# Recognition of an actinomycete HIT family protein by a minibinder

The target was an actinomycete protein of the HIT (histidine triad) family, whose members typically act on nucleotides. The binder was a 72-residue miniprotein.

Target sequence: MTNIDVPVWDPCPFCQYLSGEREYSILWRDERVAILVTREQRGKSHVLVIPTAHKETVLALTDEESARLMVAVRQVAKAIVESSNSTAISIWQNNGLLADQKVPHVHFHVAGALDGGGTRRGEVRELSVADTEKIKEVLLDFFSID

Starting binder sequence: NNDDVPDAELTVEERLPKQYRDYLRRAIALKKQYLADNPGSFDEAETIEDIAQLEKRLAKQEAGKVPLVIPT

The predicted pose of the binder on its target:
């Protein structure tokens, strides 16, 4: 889509996570979607739901991809609620630099609200992959694709 | 840093930090243009703070004092 101005990352680091060329915590992966545990936690158990195909914005998604992504978002949101003491969920997705899209690969953020409400804004300290693996292990006890 | 080296001459580990700096510069420029076009907007103070944080991050990346973080 030529009218949405996206950041330039070549190679795409999300594609590198999916290929194993760059280490990241992957909670789920199938032919259409993956669920990653972000190292930039902005809420409780903050994950990214992404298409496995490299699509830069939601305008590039097929209807099938859009439907599969939204089902995965719902499934992991349920796991976050069940595994944490949060009673609220935030879901957001950005398209374009002006909307604060930082990497040109569609990613839906799903995070439980913080105890004081909302999500962290601005700069956050990056967790290690070892730390995000711990978050992944907690979520796995509650996550179901069925 | 390697801002003046063409991407084709860089390894992946050299190219991604350069691209992160380019992202930061583009984001700062867009937000500054927004302020110029929208004086007194409801979000003026938030936008000023966003720019300050982006500029702080860019300065650290240009100095080479922090490892690359792939933003999300």
């Amino acid at each position: 889509m030529t009218n949405i101005d996206v950041p330039v990352w070549d190679p795409c680091p999300f594609c590198q996570y999916l290929s194993g060329e760059r280490e990241y915590s992957i909670l789920w992966r199938d032919e259409r979607v993956a669920i990653l545990v972000t190292r930039e936690q902005r809420g409780k158990s903050h994950v990214l739901v992404i298409p496995t195909a490299h699509k830069e914005t939601v305008l590039a998604l097929t209807d099938e991809e859009s439907a599969r992504l939204m089902v995965a978002v719902r499934q992991v949101a349920k796991a976050i609620v069940e595994s944490s003491n949060s009673t609220a969920i935030s879901i957001w997705q950005n398209n374009g630099l002006l909307a604060d899209q930082k990497v040109p690969h569609v990613h839906f953020h799903v995070a439980g609200a913080l105890d004081g409400g909302g999500t962290r804004r601005g700069e956050v300290r990056e967790l290690s992959v070892a730390d995000t693996e711990k978050i992944k292990e907690v979520l796995l006890d509650f996550f179901s694709i069925d | 840093n390697n801002d003046d080296v063409p991407d084709a001459e860089l390894t992946v580990e050299e190219r991604l930090p350069k691209q992160y700096r380019d992202y930061l510069r583009r984001a700062i420029a867009l937000k500054k243009q927004y302020l110029a076009d929208n004086p007194g907007s409801f979000d003026e103070a938030e936008t000023i703070e966003d720019i300050a944080q982006l500029e702080k991050r860019l300065a650290k990346q240009e100095a080479g004092k922090v490892p690359l973080v792939i933003p999300t």

The site spanned the target's N-terminal loop (Asp5 to Pro11), the helix that follows, a loop carrying Leu97 and Lys102, and a recess lined by Phe14, Leu48, His107 and His109. The binder met it with two helices and a C-terminal tail.

All structures and binding effects described here are computed estimates, and none was measured. Each mutant was built on and compared with the baseline, the best design up to that point.

## V69Y

Val69, in the binder's tail, rested against the target's Glu126. The predicted effect of V69Y on binding was neutral, and the baseline stood. The tyrosine kept that contact and added a hydrogen bond to the target's Glu40, but neighbouring binder Ile70 shifted from Trp9 toward Arg22 on the target. Gains and losses may have cancelled.

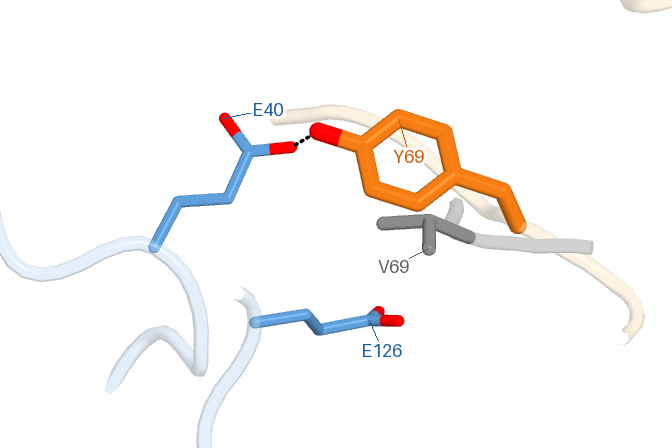
V69Y beside target Glu40 and Glu126, with the old side chain in gray, the new one in orange and target residues in blue. Dashes in these pictures mark polar contacts in a single prediction; a bond that most other predictions lack is treated as absent in the text.

## R15N and P71V

The binder's Arg15, in the first helix, hydrogen-bonded to the backbone of target Asp10, while its Pro71 lay against target Trp9 and Lys102. The double mutant behaved in the model as a severely compromised binder and was dropped. It could not be placed reliably on the target. Asparagine may have been too short to replace arginine, or valine may have loosened the tail; the two effects could not be separated.

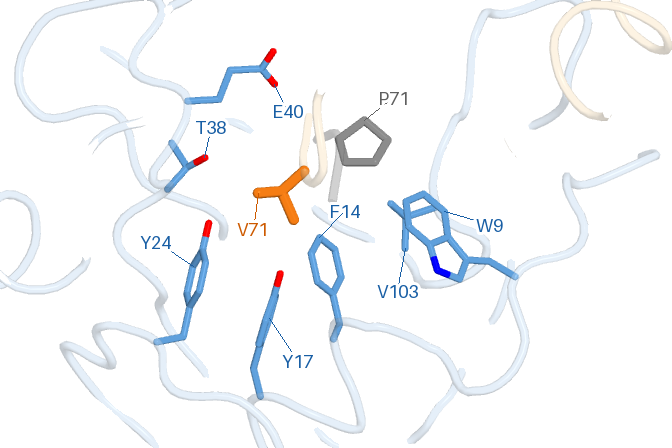
P71V amid target residues including Trp9, Phe14, Tyr17 and Glu40.

## T72V

The binder's terminal Thr72 touched target Phe14 and Leu48, hydrogen-bonded to Thr38, and made backbone hydrogen bonds with Glu40, His107 and His109. T72V probably made no real difference to predicted affinity and was not kept. Valine, similar in shape but without a hydroxyl, gave up the bonds to Thr38 and Glu40 while preserving the nonpolar contacts and the bonds to the histidines. Fit and backbone position apparently mattered more than the hydroxyl.

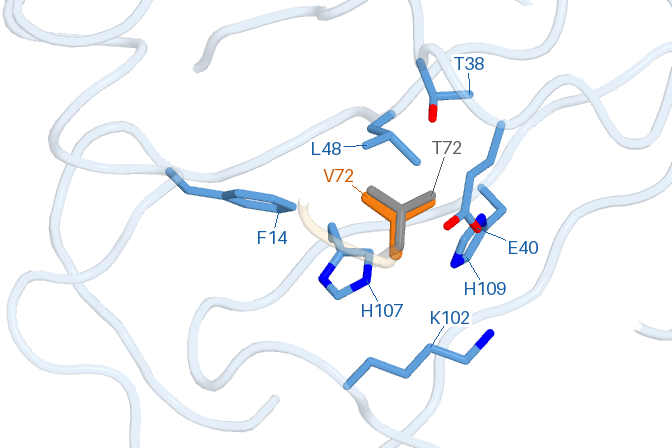
T72V among target Phe14, Thr38, Glu40, Leu48, His107 and His109.

## I70W and P71A

The binder's Ile70 sat against target Trp9 and Pro13, and its Pro71 against Trp9 and Lys102. With I70W and P71A together, the target was predicted to be held more weakly, so neither was adopted. Tryptophan extended its contacts to target Tyr17 and Arg22, but alanine only grazed the surface, and binder Thr72 rearranged its hydrogen bonds and left target Leu48. Either added bulk or the missing proline ring could have unseated the tail.

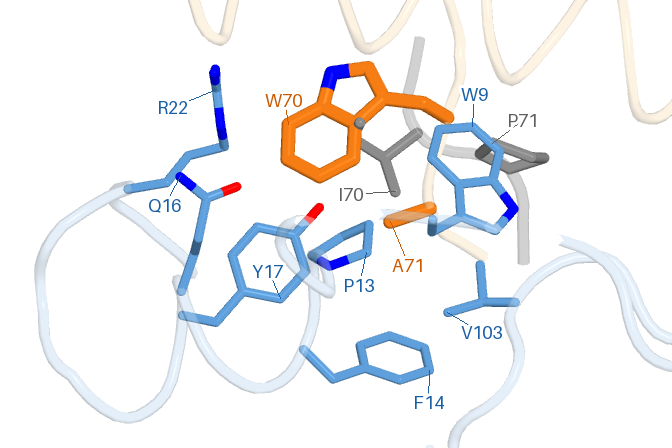
I70W and P71A near target Trp9, Pro13, Phe14, Tyr17 and Arg22.

## I70K

Here binder Ile70 alone was changed, exchanging its nonpolar contact with target Trp9 and Pro13 for a lysine. The computed effect was a large reduction in binding, and the mutant was discarded. No dependable bound arrangement emerged. A flexible, positively charged side chain was presumably ill suited to a hydrophobic patch bordered by the target's Arg22.

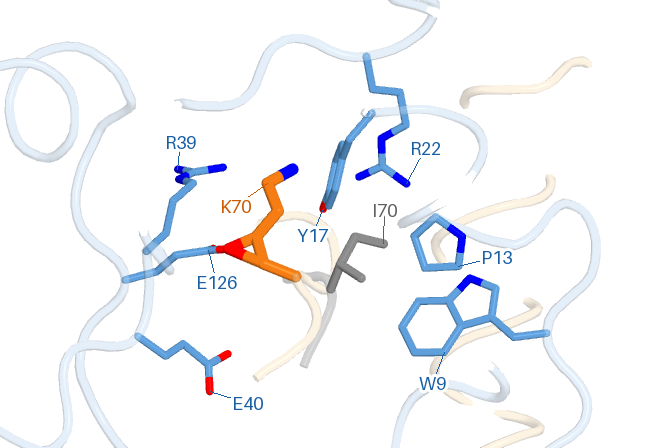
I70K with target Trp9, Pro13, Tyr17 and Arg22 nearby.

## R26K and P71A

The binder's Arg26 formed a salt bridge with target Asp5, hydrogen-bonded to the Val6 backbone and leaned on Leu97. R26K was paired with P71A, which removed the ring touching target Trp9 and Lys102. The mutant was modelled as a far poorer binder and was set aside. Its position on the target was unresolved. Lysine retains the charge but lacks arginine's broad hydrogen-bonding group, a plausible liability, although P71A could equally have been responsible.

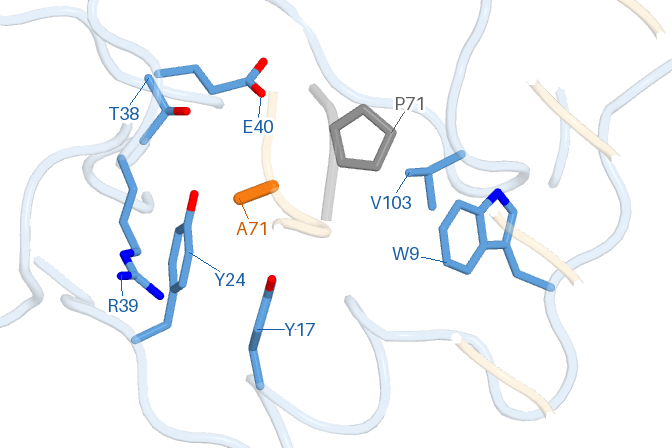
P71A, superimposed on the baseline's pose, near target Trp9, Tyr17, Tyr24 and Glu40.

## Q19I

Gln19, in the binder's first helix, lay against target Trp9 and Asp10 and hydrogen-bonded to the Asp10 backbone. The predictions pointed to a loss in affinity for Q19I, and glutamine stayed. Isoleucine touched the same residues, but its side chain cannot form hydrogen bonds, and binder Arg15 also lost its bond to Asp10. This stretch of target backbone seemed to need a polar partner.

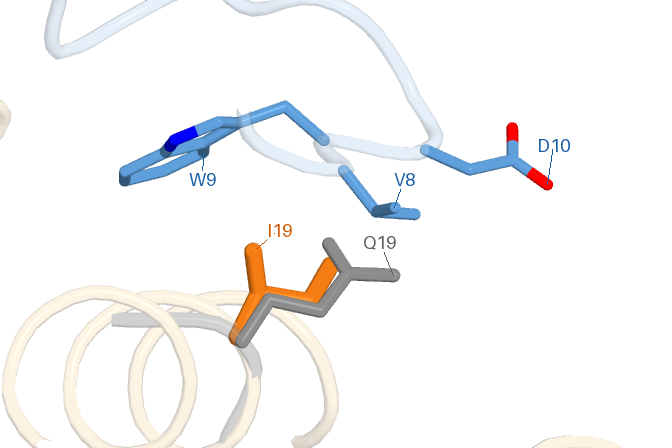
Q19I opposite target Val8, Trp9 and Asp10.

## R26Y

R26Y on its own replaced the binder arginine that engaged target Asp5, Val6 and Leu97. This mutant was expected to hold the target more weakly and was not pursued. Tyrosine kept only the Leu97 contact, and the salt bridge from binder Lys31 to target Asp100 also disappeared. Nonpolar contact apparently could not substitute for arginine's charge and hydrogen bonding.

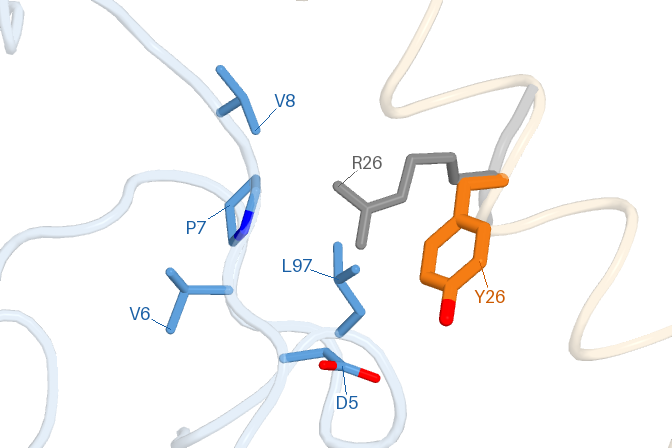
R26Y facing target Asp5, Val6, Pro7 and Leu97.

## I70Y

I70Y placed an aromatic ring where binder Ile70 had met target Trp9 and Pro13. Its modelled effect was a reduction in binding, leaving the baseline unchanged. Tyrosine moved over to target Tyr17 and Arg22, hydrogen-bonding to the latter, while binder Thr72 lost its bonds to target Thr38, Glu40 and His109. The larger residue probably gained its new contacts by pulling the terminus out of register.

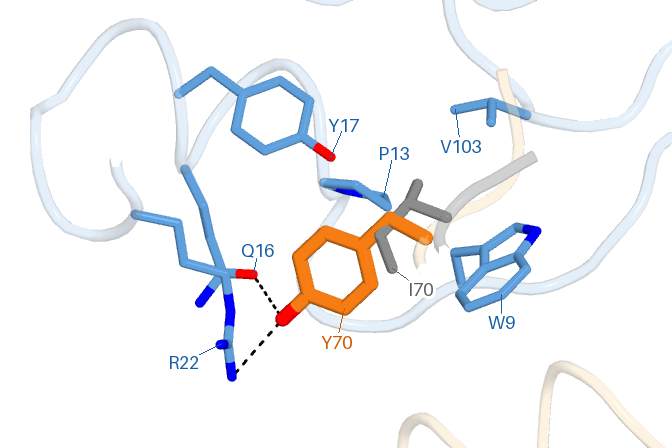
I70Y surrounded by target Trp9, Pro13, Tyr17 and Arg22.

## Q19N and Y20F

The binder's Gln19 and Tyr20 both touched target Trp9, with Gln19 also bonding to the Asp10 backbone. The double mutant behaved computationally as an improved binder and became the baseline. Asn19 preserved the hydrogen bond with a shorter side chain, and Phe20 stayed against Trp9. Elsewhere, binder Arg57 gained a salt bridge to target Glu40, and binder Ile70 shifted from Trp9 toward Arg22. A less flexible amide or a more hydrophobic ring may have helped, but neither change was tested alone.

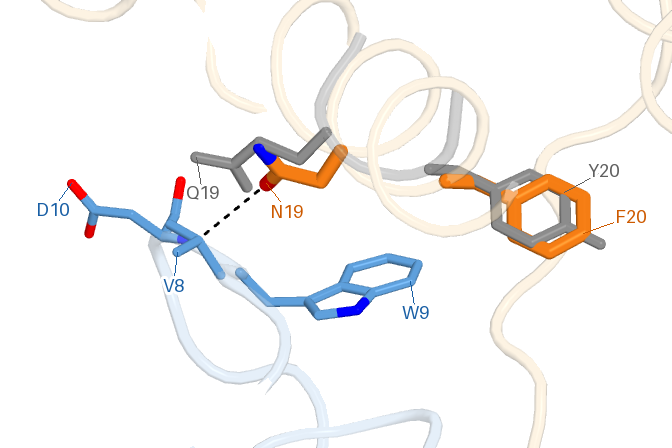
Q19N and Y20F alongside target Val8, Trp9 and Asp10.

## I70P

In the new baseline, binder Ile70 rested on target Pro13, Tyr17 and Arg22. I70P brought a large predicted loss in affinity and was rejected. Proline still touched target Pro13 and Arg22 and traded Tyr17 for Trp9, while binder Arg57 lost its salt bridge to target Glu123. These contacts hardly explained so large a drop. Consecutive prolines may have constrained the tail unfavourably.

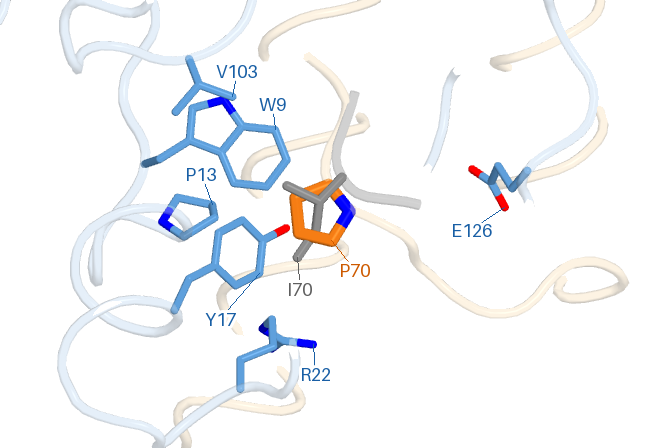
I70P near target Trp9, Pro13, Tyr17 and Arg22.

## N19F

The binder's Asn19 contacted target Trp9 and hydrogen-bonded to the Asp10 backbone. With N19F, the target was computed to be held less tightly, so asparagine remained. Phenylalanine spread across target Val8, Trp9 and Asp10 but forfeited the hydrogen bond, and binder Leu16 lost touch with target Pro11. As with isoleucine, nonpolar surface seemed a poor exchange for an amide.

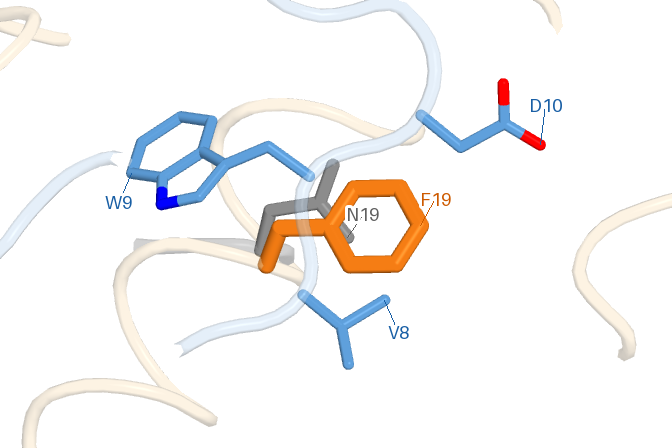
N19F against target Val8, Trp9 and Asp10.

## E46H

Glu46, in the binder's second helix, formed a salt bridge with target Arg121. The effect of E46H on predicted binding was neutral, and it was not carried forward. Histidine found no lasting partner, although binder Tyr23 and Leu30 picked up contacts with target Pro7 and Leu98, respectively. The ion pair probably contributed little, as is common when water competes for the charges.

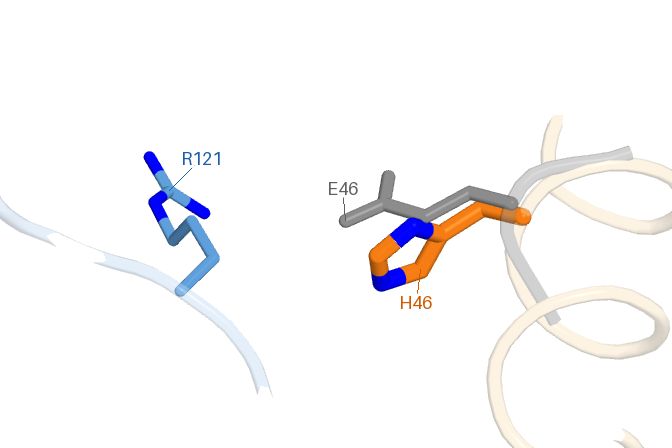
E46H opposite target Arg121.

## R57A

The binder's Arg57, also in the second helix, formed salt bridges with target Glu40 and Glu123. R57A behaved in the model as a binder equivalent to the baseline, which was retained. Alanine made no persistent contact with the target, suggesting that these bridges were dispensable and that the one to Glu40 was unlikely to explain the earlier improvement.

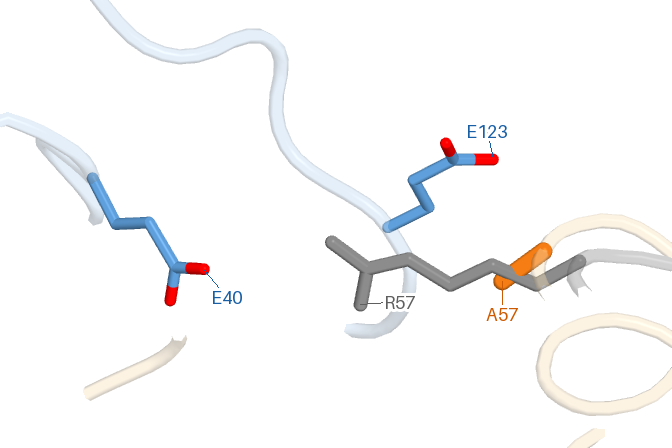
R57A across from target Glu40 and Glu123.

## R57M

R57M substituted a long, uncharged side chain for the same binder arginine, the partner of target Glu40 and Glu123. Predicted affinity was essentially unchanged, and Arg57 stayed. Methionine lay against Glu123 without a salt bridge. Taken with alanine, it suggested that neither charge nor length mattered much here.

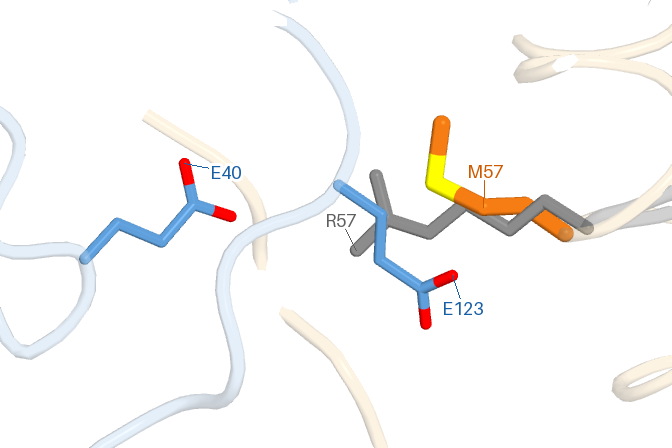
R57M beside target Glu40 and Glu123.

## P17K

Pro17, in the binder's first helix, had no sustained contact with the target. With P17K, the target was predicted to be held more tightly, and the mutant became the baseline. Lysine likewise made no steady contact, and binder Lys31 lost its salt bridge to target Asp100, so the contacts did not explain the gain. Proline lacks the backbone NH that knits a helix together, and replacing it may have steadied the segment presenting binder Leu16, Asn19 and Phe20.

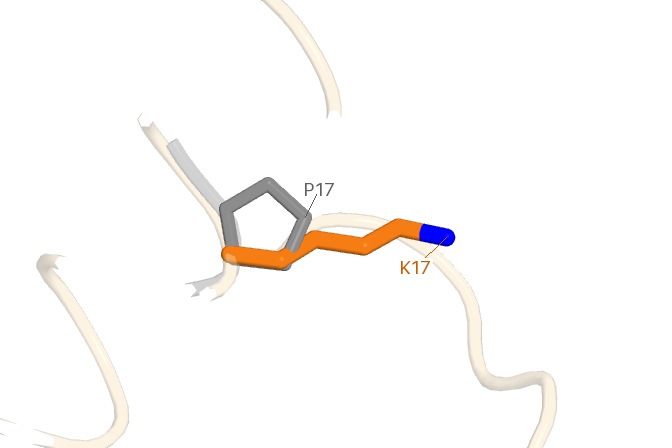
P17K in the binder, with no target residue close enough to be drawn.

## What the target asks of a binder

The best design combined P17K, Q19N and Y20F. It was predicted to bind far better than the starting design, with a confidently modelled interface.

Final binder sequence: NNDDVPDAELTVEERLKKNFRDYLRRAIALKKQYLADNPGSFDEAETIEDIAQLEKRLAKQEAGKVPLVIPT

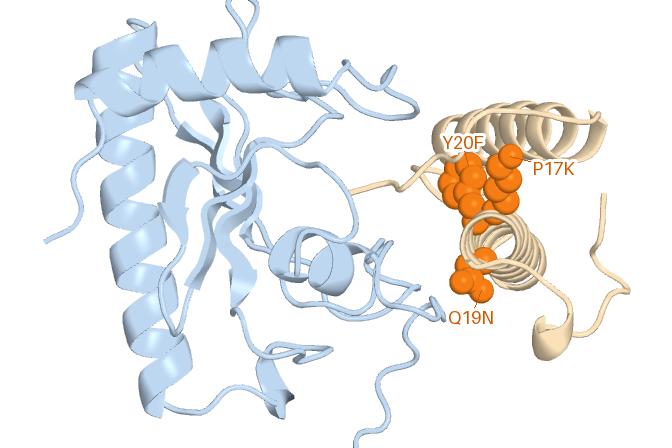
The whole final complex, with the target in pale blue, the binder in pale orange and side chains that differ from the start as orange spheres.

Along the binder's first helix, the predictions favoured a small amide at position 19 to bond with the target's Asp10 backbone, an aromatic ring at 20 against Trp9, and arginine at 26 for Asp5 and Val6. Nonpolar residues at 19 and tyrosine at 26 fared worse. Lysine was preferred to proline at 17, possibly for the helix's own sake. Binder Leu16, Tyr23 and Leu30 supplied further contact but were never varied.

In the binder's tail, the predictions favoured isoleucine at 70, against target Pro13, Tyr17 and Arg22, over aromatic residues and especially lysine or proline. Pro71 appeared safest left alone: every mutant lacking it did worse, though each carried a second change. Position 72 accepted threonine or valine, small branched residues that left the backbone bonded to target His107 and His109.

Binder positions 46, 57 and 69 tolerated the changes tried. Overall, the predictions favoured preserving backbone hydrogen bonds and a well-seated tail over adding bulk or relying on the second helix's salt bridges.